# Editing a minibinder against an ArsR-type helix-turn-helix protein

Target sequence: MNSDNKLILHVQAEDLAELFKTLADPTRVRIIDALAEAELCVCDLAELLNLSPSATSHQLRVLRGNKLVKFRREGKMVYYALDDEHVLGLYSQGLEHINEHTTTK

Starting binder, 88 residues: MTREELIDKIVEILSELLKEFGINVSKEELRKIYELFSDEFLEEEEKHLKELEEKGPEEKDEDIDMIGAMIFNYKYKNYEEGKEKLNQ

Co-folded model of the target and the binder:
Amino acid sequence: MNSDNKLILHVQAEDLAELFKTLADPTRVRIIDALAEAELCVCDLAELLNLSPSATSHQLRVLRGNKLVKFRREGKMVYYALDDEHVLGLYSQGLEHINEHTTTK
Amino acid sequence: MTREELIDKIVEILSELLKEFGINVSKEELRKIYELFSDEFLEEEEKHLKELEEKGPEEKDEDIDMIGAMIFNYKYKNYEEGKEKLNQ
């Protein structure tokens, strides 16, 4: 880190902005919400969110490419989970914030 | 487009995409899976598959691999648990 500069590095700002752009989609937010409690297999995610197989794969690929989710294979099953506790924290804080302000609208 | 026409189109596109990536699933197997889906799922799937069909291999390989995994999952659930569980 540059100790003489109070601002984050340009590359950090770009990476953080990309993270938020990835979350700027209601379907992807609903996927994060579905995974907040436990990992789910990809078919259960598709059914829960009422998405076709191809729509589900697209959304999960975008989330995984931005390190918001991870997957594991168990035989022919593919399971998804939030990548780490920080992803849960981001979602939870955002949800808490909008709930404070939506009730005042 | 009728429900049968929509399924026919999905099966045709998906069969070719899976074959392109070395995934062997017959059109008959694909039809059995997609006949269980709602009209809304079929409409979304046809739209997305047409978009994938337009992409180069590097732009769609991960998507096709994941779709293939879901297809195997649907097949496996049908054989192991019966259809009642899969209609929820």

The target is an HTH arsR-type domain-containing protein. Its site includes a helical stretch from Pro53 to Arg64, another around Val42 and Cys43, and strand residues such as Val78 and Tyr80. The binder meets it mainly with helices 3 and 4.

Every structure and binding effect described here is computed, not measured. Each variant is compared with the template, the best design so far, beginning with the starting binder.

## Y34L/E45T

The predicted outcome of Y34L/E45T is a loss of binding. In the template, binder Tyr34 on helix 2 grazes target Pro53, while Glu45 on helix 3 hydrogen-bonds to target Ser52 and Ser54. Threonine may be too short for those bonds, but the variant cannot be placed reliably and is set aside.

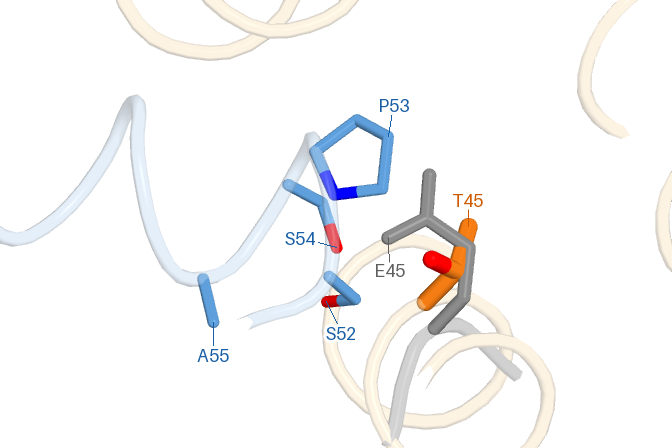
E45T overlaid on the template pose near target Ser52, Pro53 and Ser54, with the old side chain gray, the new one orange and target residues blue. Only one of the repeated predictions is pictured each time, with dashes for its possible hydrogen bonds; some don't hold up in repeat predictions, and the text doesn't count them.

## F41E/E62S

With F41E/E62S, predicted binding comes out weaker. Binder Phe41 on helix 3 lies against target Asn50 and Leu51, and Glu62 on helix 4 forms a salt bridge with target Arg64. Trading a ring for a charge or removing that bridge could each be costly. The new pose is uncertain, and the template stays.

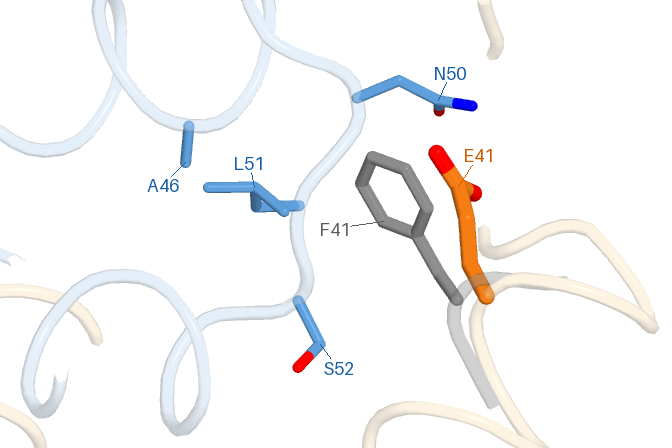
F41E overlaid on the template pose near target Asn50, Leu51 and Ser52.

## Y34L/E44L

Modeling suggests that Y34L/E44L costs the binder affinity. Binder Glu44 on helix 3 rests against target Ala55, which might seem to suit leucine. No dependable pose emerges, however, and Y34L again prevents judging its partner separately. Neither edit is kept.

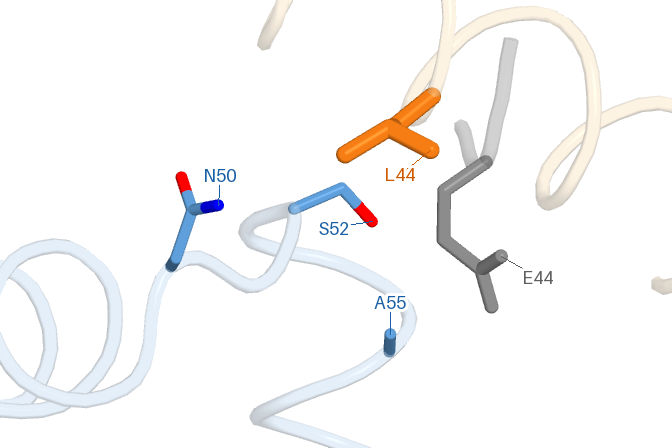
E44L near target Asn50, Ser52 and Ala55.

## L49E/Y74V

Bearing L49E/Y74V, the binder is predicted to bind less strongly. Its Leu49 on helix 3 brushes target Ser54, and its Tyr74 on helix 4 covers target Cys43. Valine may leave that cysteine exposed, though the variant's placement is too doubtful to tell. The template stands.

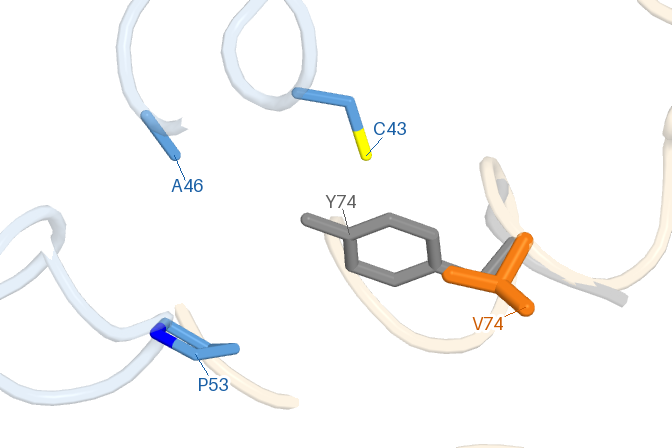
Y74V overlaid on the template pose near target Cys43, Ala46 and Pro53.

## F37Q/K77E

The computed outcome of F37Q/K77E is essentially no change. Binder loop residue 37 loses its contact with target Pro53. On helix 4, Lys77's salt bridge to target Asp44 gives way to a glutamate near the like-charged target Glu47. Elsewhere, binder Phe41 shifts onto Pro53 and binder Asp63 gains a hydrogen bond to target Ser57, perhaps compensating. The edits are not adopted.

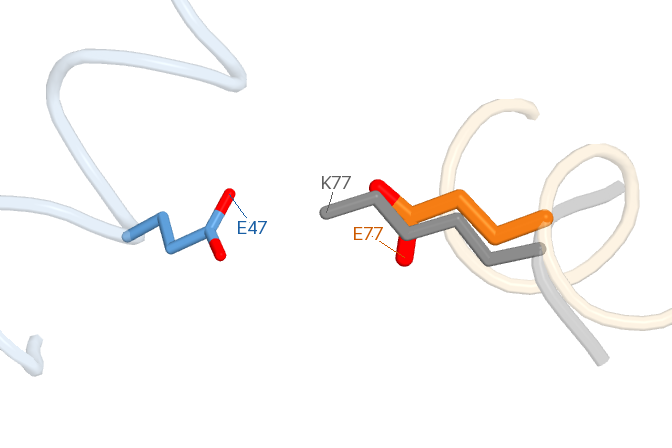
K77E near target Glu47, with the old binder overlaid on the new pose.

## H48A/K77R

With H48A/K77R, predicted binding comes out far stronger. On helix 3, binder His48 touches target Ser54 and Ala55, whereas alanine touches only the serine. Binder Arg77 forms salt bridges with both target Asp44 and Glu47, where lysine reaches only Asp44. Binder Glu44 also gains a hydrogen bond to target Ser52, and binder Glu59 a salt bridge to target Arg61.

Less bulk at 48 may let the helix settle, and arginine's broad charged group suits neighboring acids. The two effects cannot be separated, and both edits enter the template.

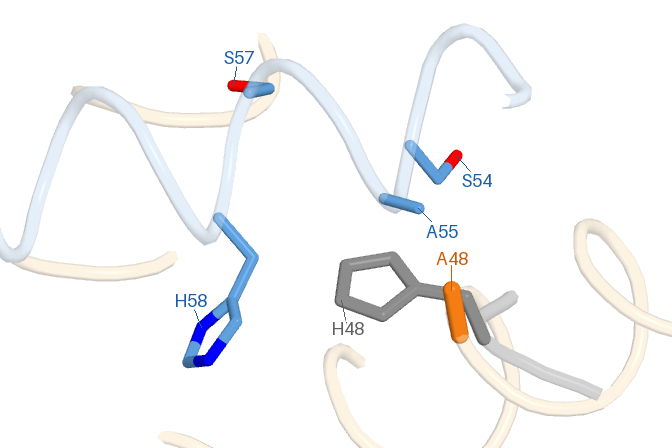
H48A near target Ser54, Ala55, Ser57 and His58.

## E44V/I67T

Modeling suggests a large loss of affinity upon E44V/I67T. Binder Glu44 now hydrogen-bonds to the side chain and backbone of target Ser52, which valine's side chain cannot do. Binder Ile67 on helix 4 sits against target Ser54 and Ser57, and threonine offers less nonpolar surface. Either could matter, but the pose is unresolved and the pair is dropped.

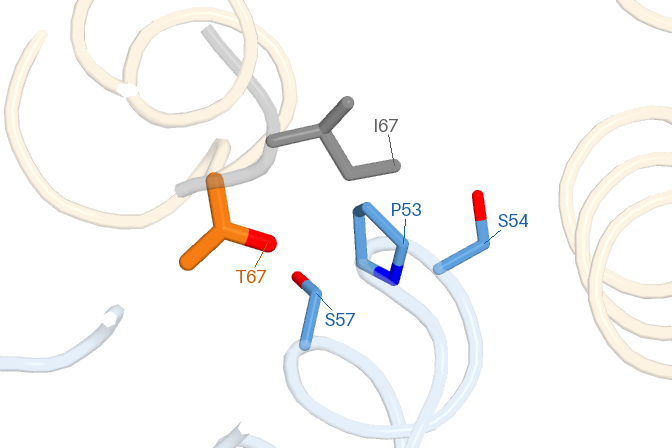
I67T overlaid on the template pose near target Pro53, Ser54 and Ser57.

## D63Y/N73W

Bearing D63Y/N73W, the binder is expected to bind much less strongly. On helix 4, its Asp63 pairs with target Arg61, and its Asn73 nestles against target Cys43 and Met77. Two large rings remove a charge and may crowd the interface, although no trustworthy pose confirms this. The template is unchanged.

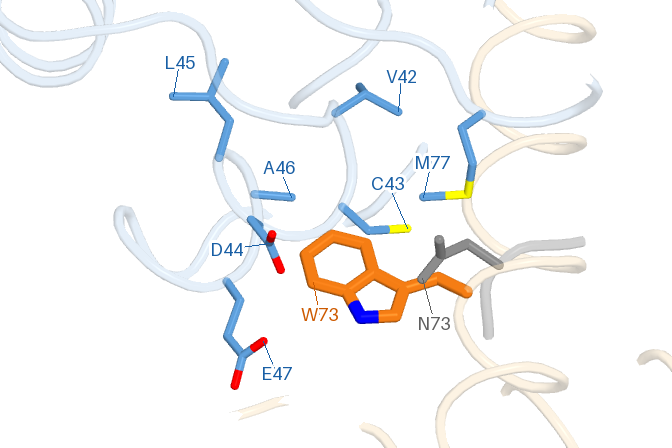
N73W overlaid on the template pose near target Cys43, Asp44 and Met77.

## F41Q/F72Y

The predicted outcome of F41Q/F72Y is little change. Binder Gln41 exchanges the ring's contacts with target Asn50, Leu51 and Ser52 for a hydrogen bond to Asn50. On helix 4, binder Tyr72 leans on target Lys76 just as phenylalanine does. Both positions appear to have some latitude, but the template stays.

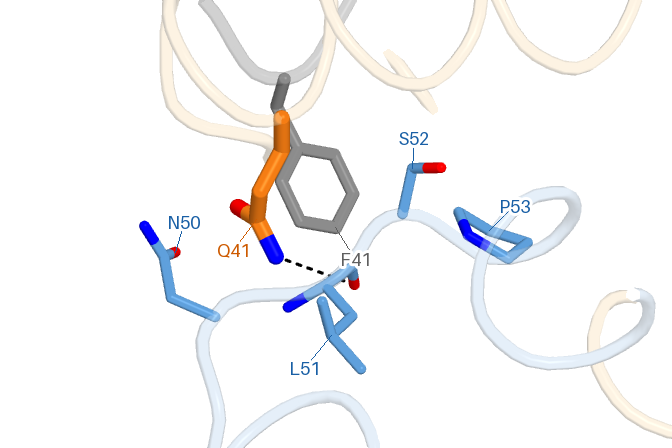
F41Q near target Asn50, Leu51, Ser52 and Pro53.

## F41Q/M66L

With F41Q/M66L, computed binding comes out stronger. Binder Gln41 again hydrogen-bonds to target Asn50. On helix 4, binder Met66 touches target Ser57, Val78 and Tyr80; leucine keeps these and adds Val42 and Leu60. Binder Asn73 gains a hydrogen bond to the backbone of target Lys76, while binder Glu44 loses one to target Ser52.

Branched leucine seems to fill this largely hydrophobic pocket better. The neutral result for F41Q/F72Y also points toward M66L, without isolating it. Both edits join the template.

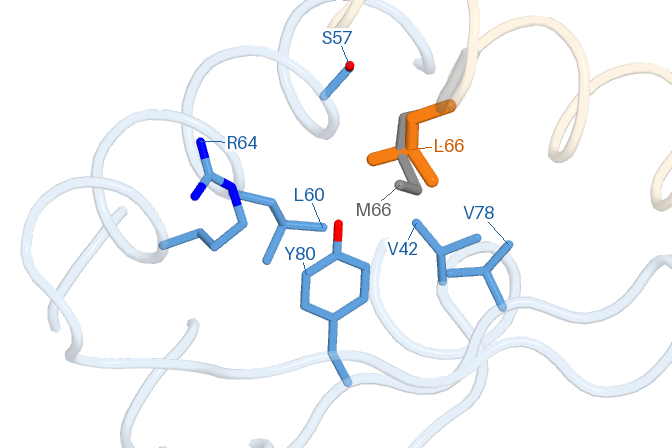
M66L among target Val42, Ser57, Leu60, Val78 and Tyr80.

## E59W/I67S

Modeling suggests that affinity falls sharply upon E59W/I67S. Tryptophan cannot keep the salt bridge from binder Glu59, on helix 4, to target Arg61. Serine removes most of binder Ile67's bulk beside target Ser54 and Ser57. With no reliable pose, neither loss can be singled out, and both edits are discarded.

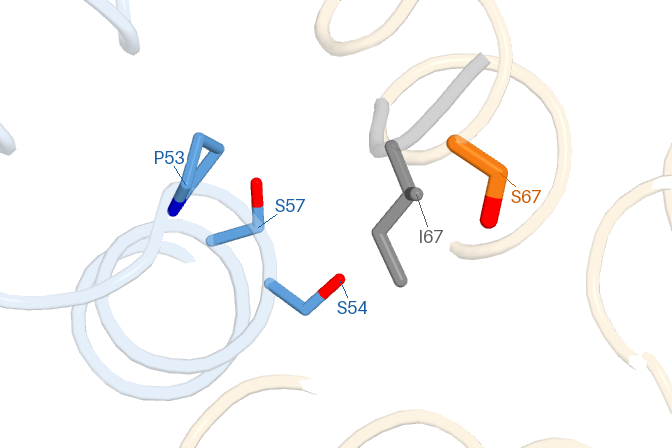
I67S near target Pro53, Ser54 and Ser57.

## E44D/M70F

Bearing E44D/M70F, the binder is predicted to bind far less strongly. Its shorter Asp44 only skims the target and loses the hydrogen bond to the backbone of target Ser52. On helix 4, binder Phe70 keeps methionine's contacts with target Val42, Cys43, Pro53 and Thr56 and adds Ala46. Yet binder Tyr34 and Glu45 both lose touch with Pro53, so the ring may wedge the surfaces apart. The pair is not kept.

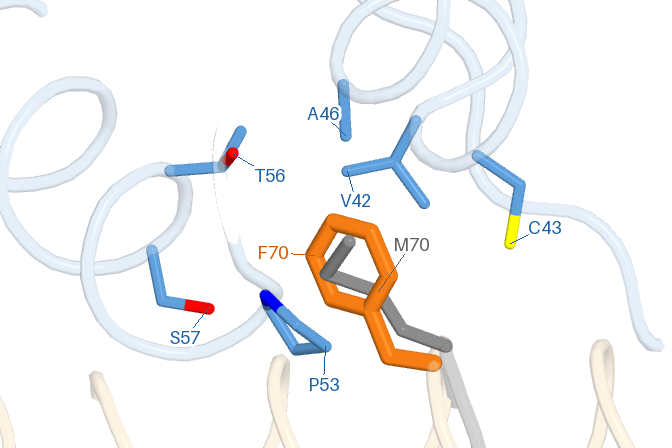
M70F among target Val42, Cys43, Ala46, Pro53 and Thr56.

## M70I

The predicted outcome of M70I alone is a loss. Binder Ile70 still meets target Val42, Pro53 and Thr56 but misses Cys43, and binder Asn73 loses its bond to the backbone of target Lys76. Methionine's long, flexible chain appears to fit this hollow better, and it stays.

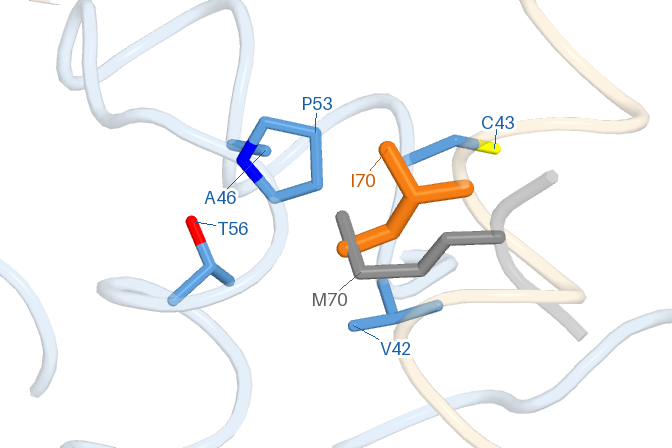
M70I among target Val42, Cys43, Pro53 and Thr56.

## L49F/L66F

With L49F/L66F, predicted binding comes out much weaker. Binder Leu49 lies against target Ser54, and Leu66 already fills the pocket by target Val42, Leu60 and Tyr80. Phenylalanine may be too large at either position, though the variant's placement is uncertain. Both leucines remain.

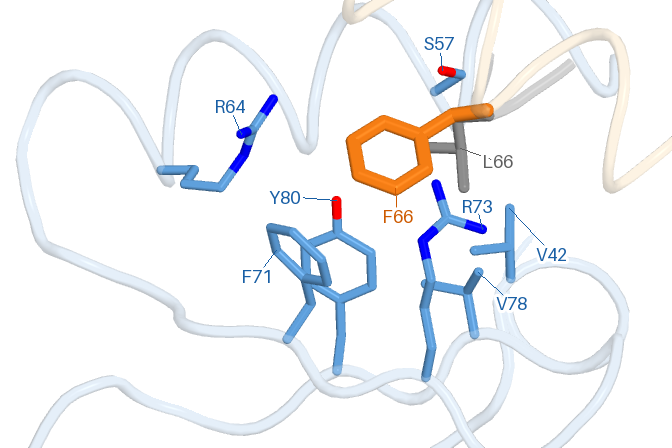
L66F near target Val42, Ser57, Val78 and Tyr80.

## Y34I/D63V

Modeling suggests a steep drop in affinity upon Y34I/D63V. Binder Ile34 loses tyrosine's contact with target Pro53. Binder Val63 still touches target Ser57 and Arg61, but gives up a backbone hydrogen bond with the first and the salt bridge with the second. Binder Glu62 picks up a bridge to Arg61, apparently without making up the deficit. The template holds.

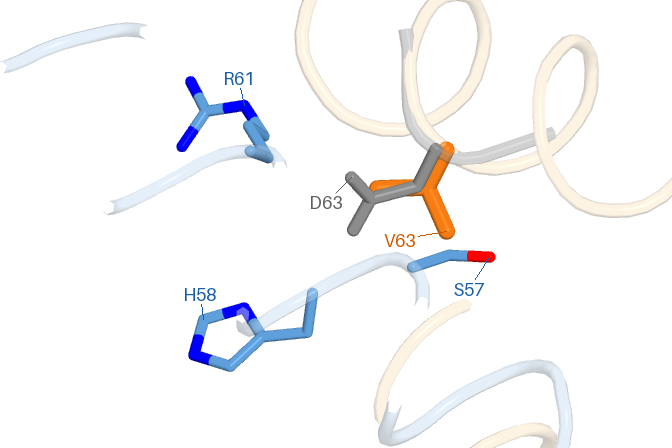
D63V near target Ser57, His58 and Arg61.

## L17Q

Bearing L17Q, the binder is predicted to bind more strongly. Position 17 lies on binder helix 1, and neither residue makes lasting contact with the target. Binder Glu44 regains a hydrogen bond to target Ser52, so the effect may be indirect, but the contacts do not explain how. The edit is carried forward.

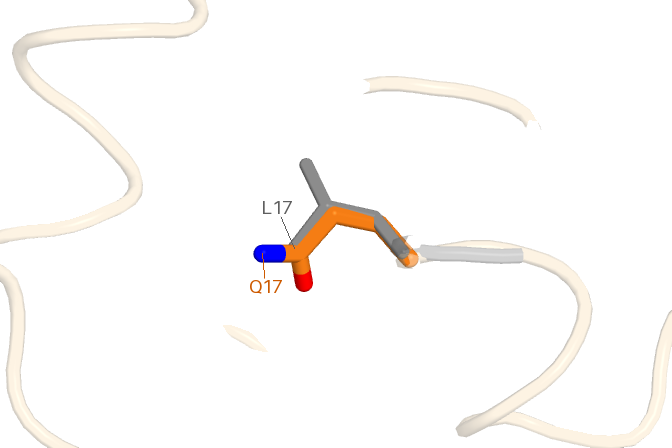
L17Q, with no target residue close enough to be drawn.

## The resulting design

The best design carries L17Q/F41Q/H48A/M66L/K77R. Its interface is confidently modeled, and its predicted binding is far stronger than that of the starting binder.

Final sequence: MTREELIDKIVEILSEQLKEFGINVSKEELRKIYELFSDEQLEEEEKALKELEEKGPEEKDEDIDLIGAMIFNYKYRNYEEGKEKLNQ

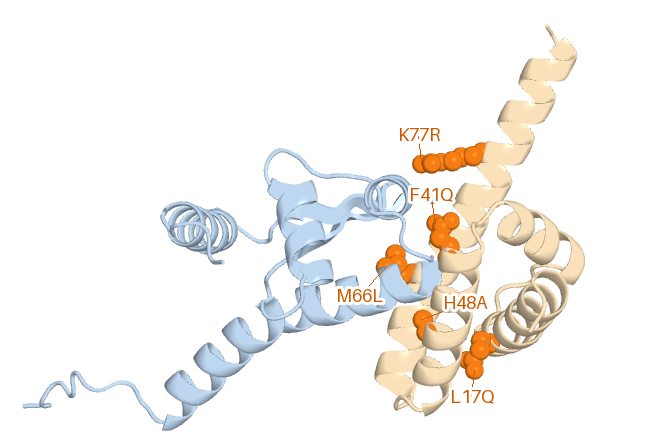
The final complex, with the target pale blue, the binder pale orange and side chains that differ from the start as orange spheres.

## What this target wants from a binder

The predictions favor a core of medium-sized hydrophobic residues on binder helix 4: leucine at 66 toward target Val42, Leu60, Val78 and Tyr80, isoleucine at 67, and methionine at 70 toward target Cys43 and Pro53. Binder Tyr34 and Tyr74 add cover around Pro53.

On binder helix 3, they favor glutamates at 44 and 45, long enough to hydrogen-bond with the target's Ser52 and Ser54, and a small residue at 48. Glutamine suits binder position 41 and, away from the interface, position 17.

Around this core, the favored design matches charges. Binder Glu59, Glu62, Asp63 and Asp65 face target Arg61, Arg64 and Arg73. Binder Arg77 faces target Asp44, although a variant with glutamate there is tolerated.

The predictions argue against isoleucine at binder position 70. More tentatively, since those edits come in pairs, they discourage aromatic rings at 66 and 70, small polar residues at 67, and replacing Tyr34 or the acids at 44, 45, 59, 62 and 63.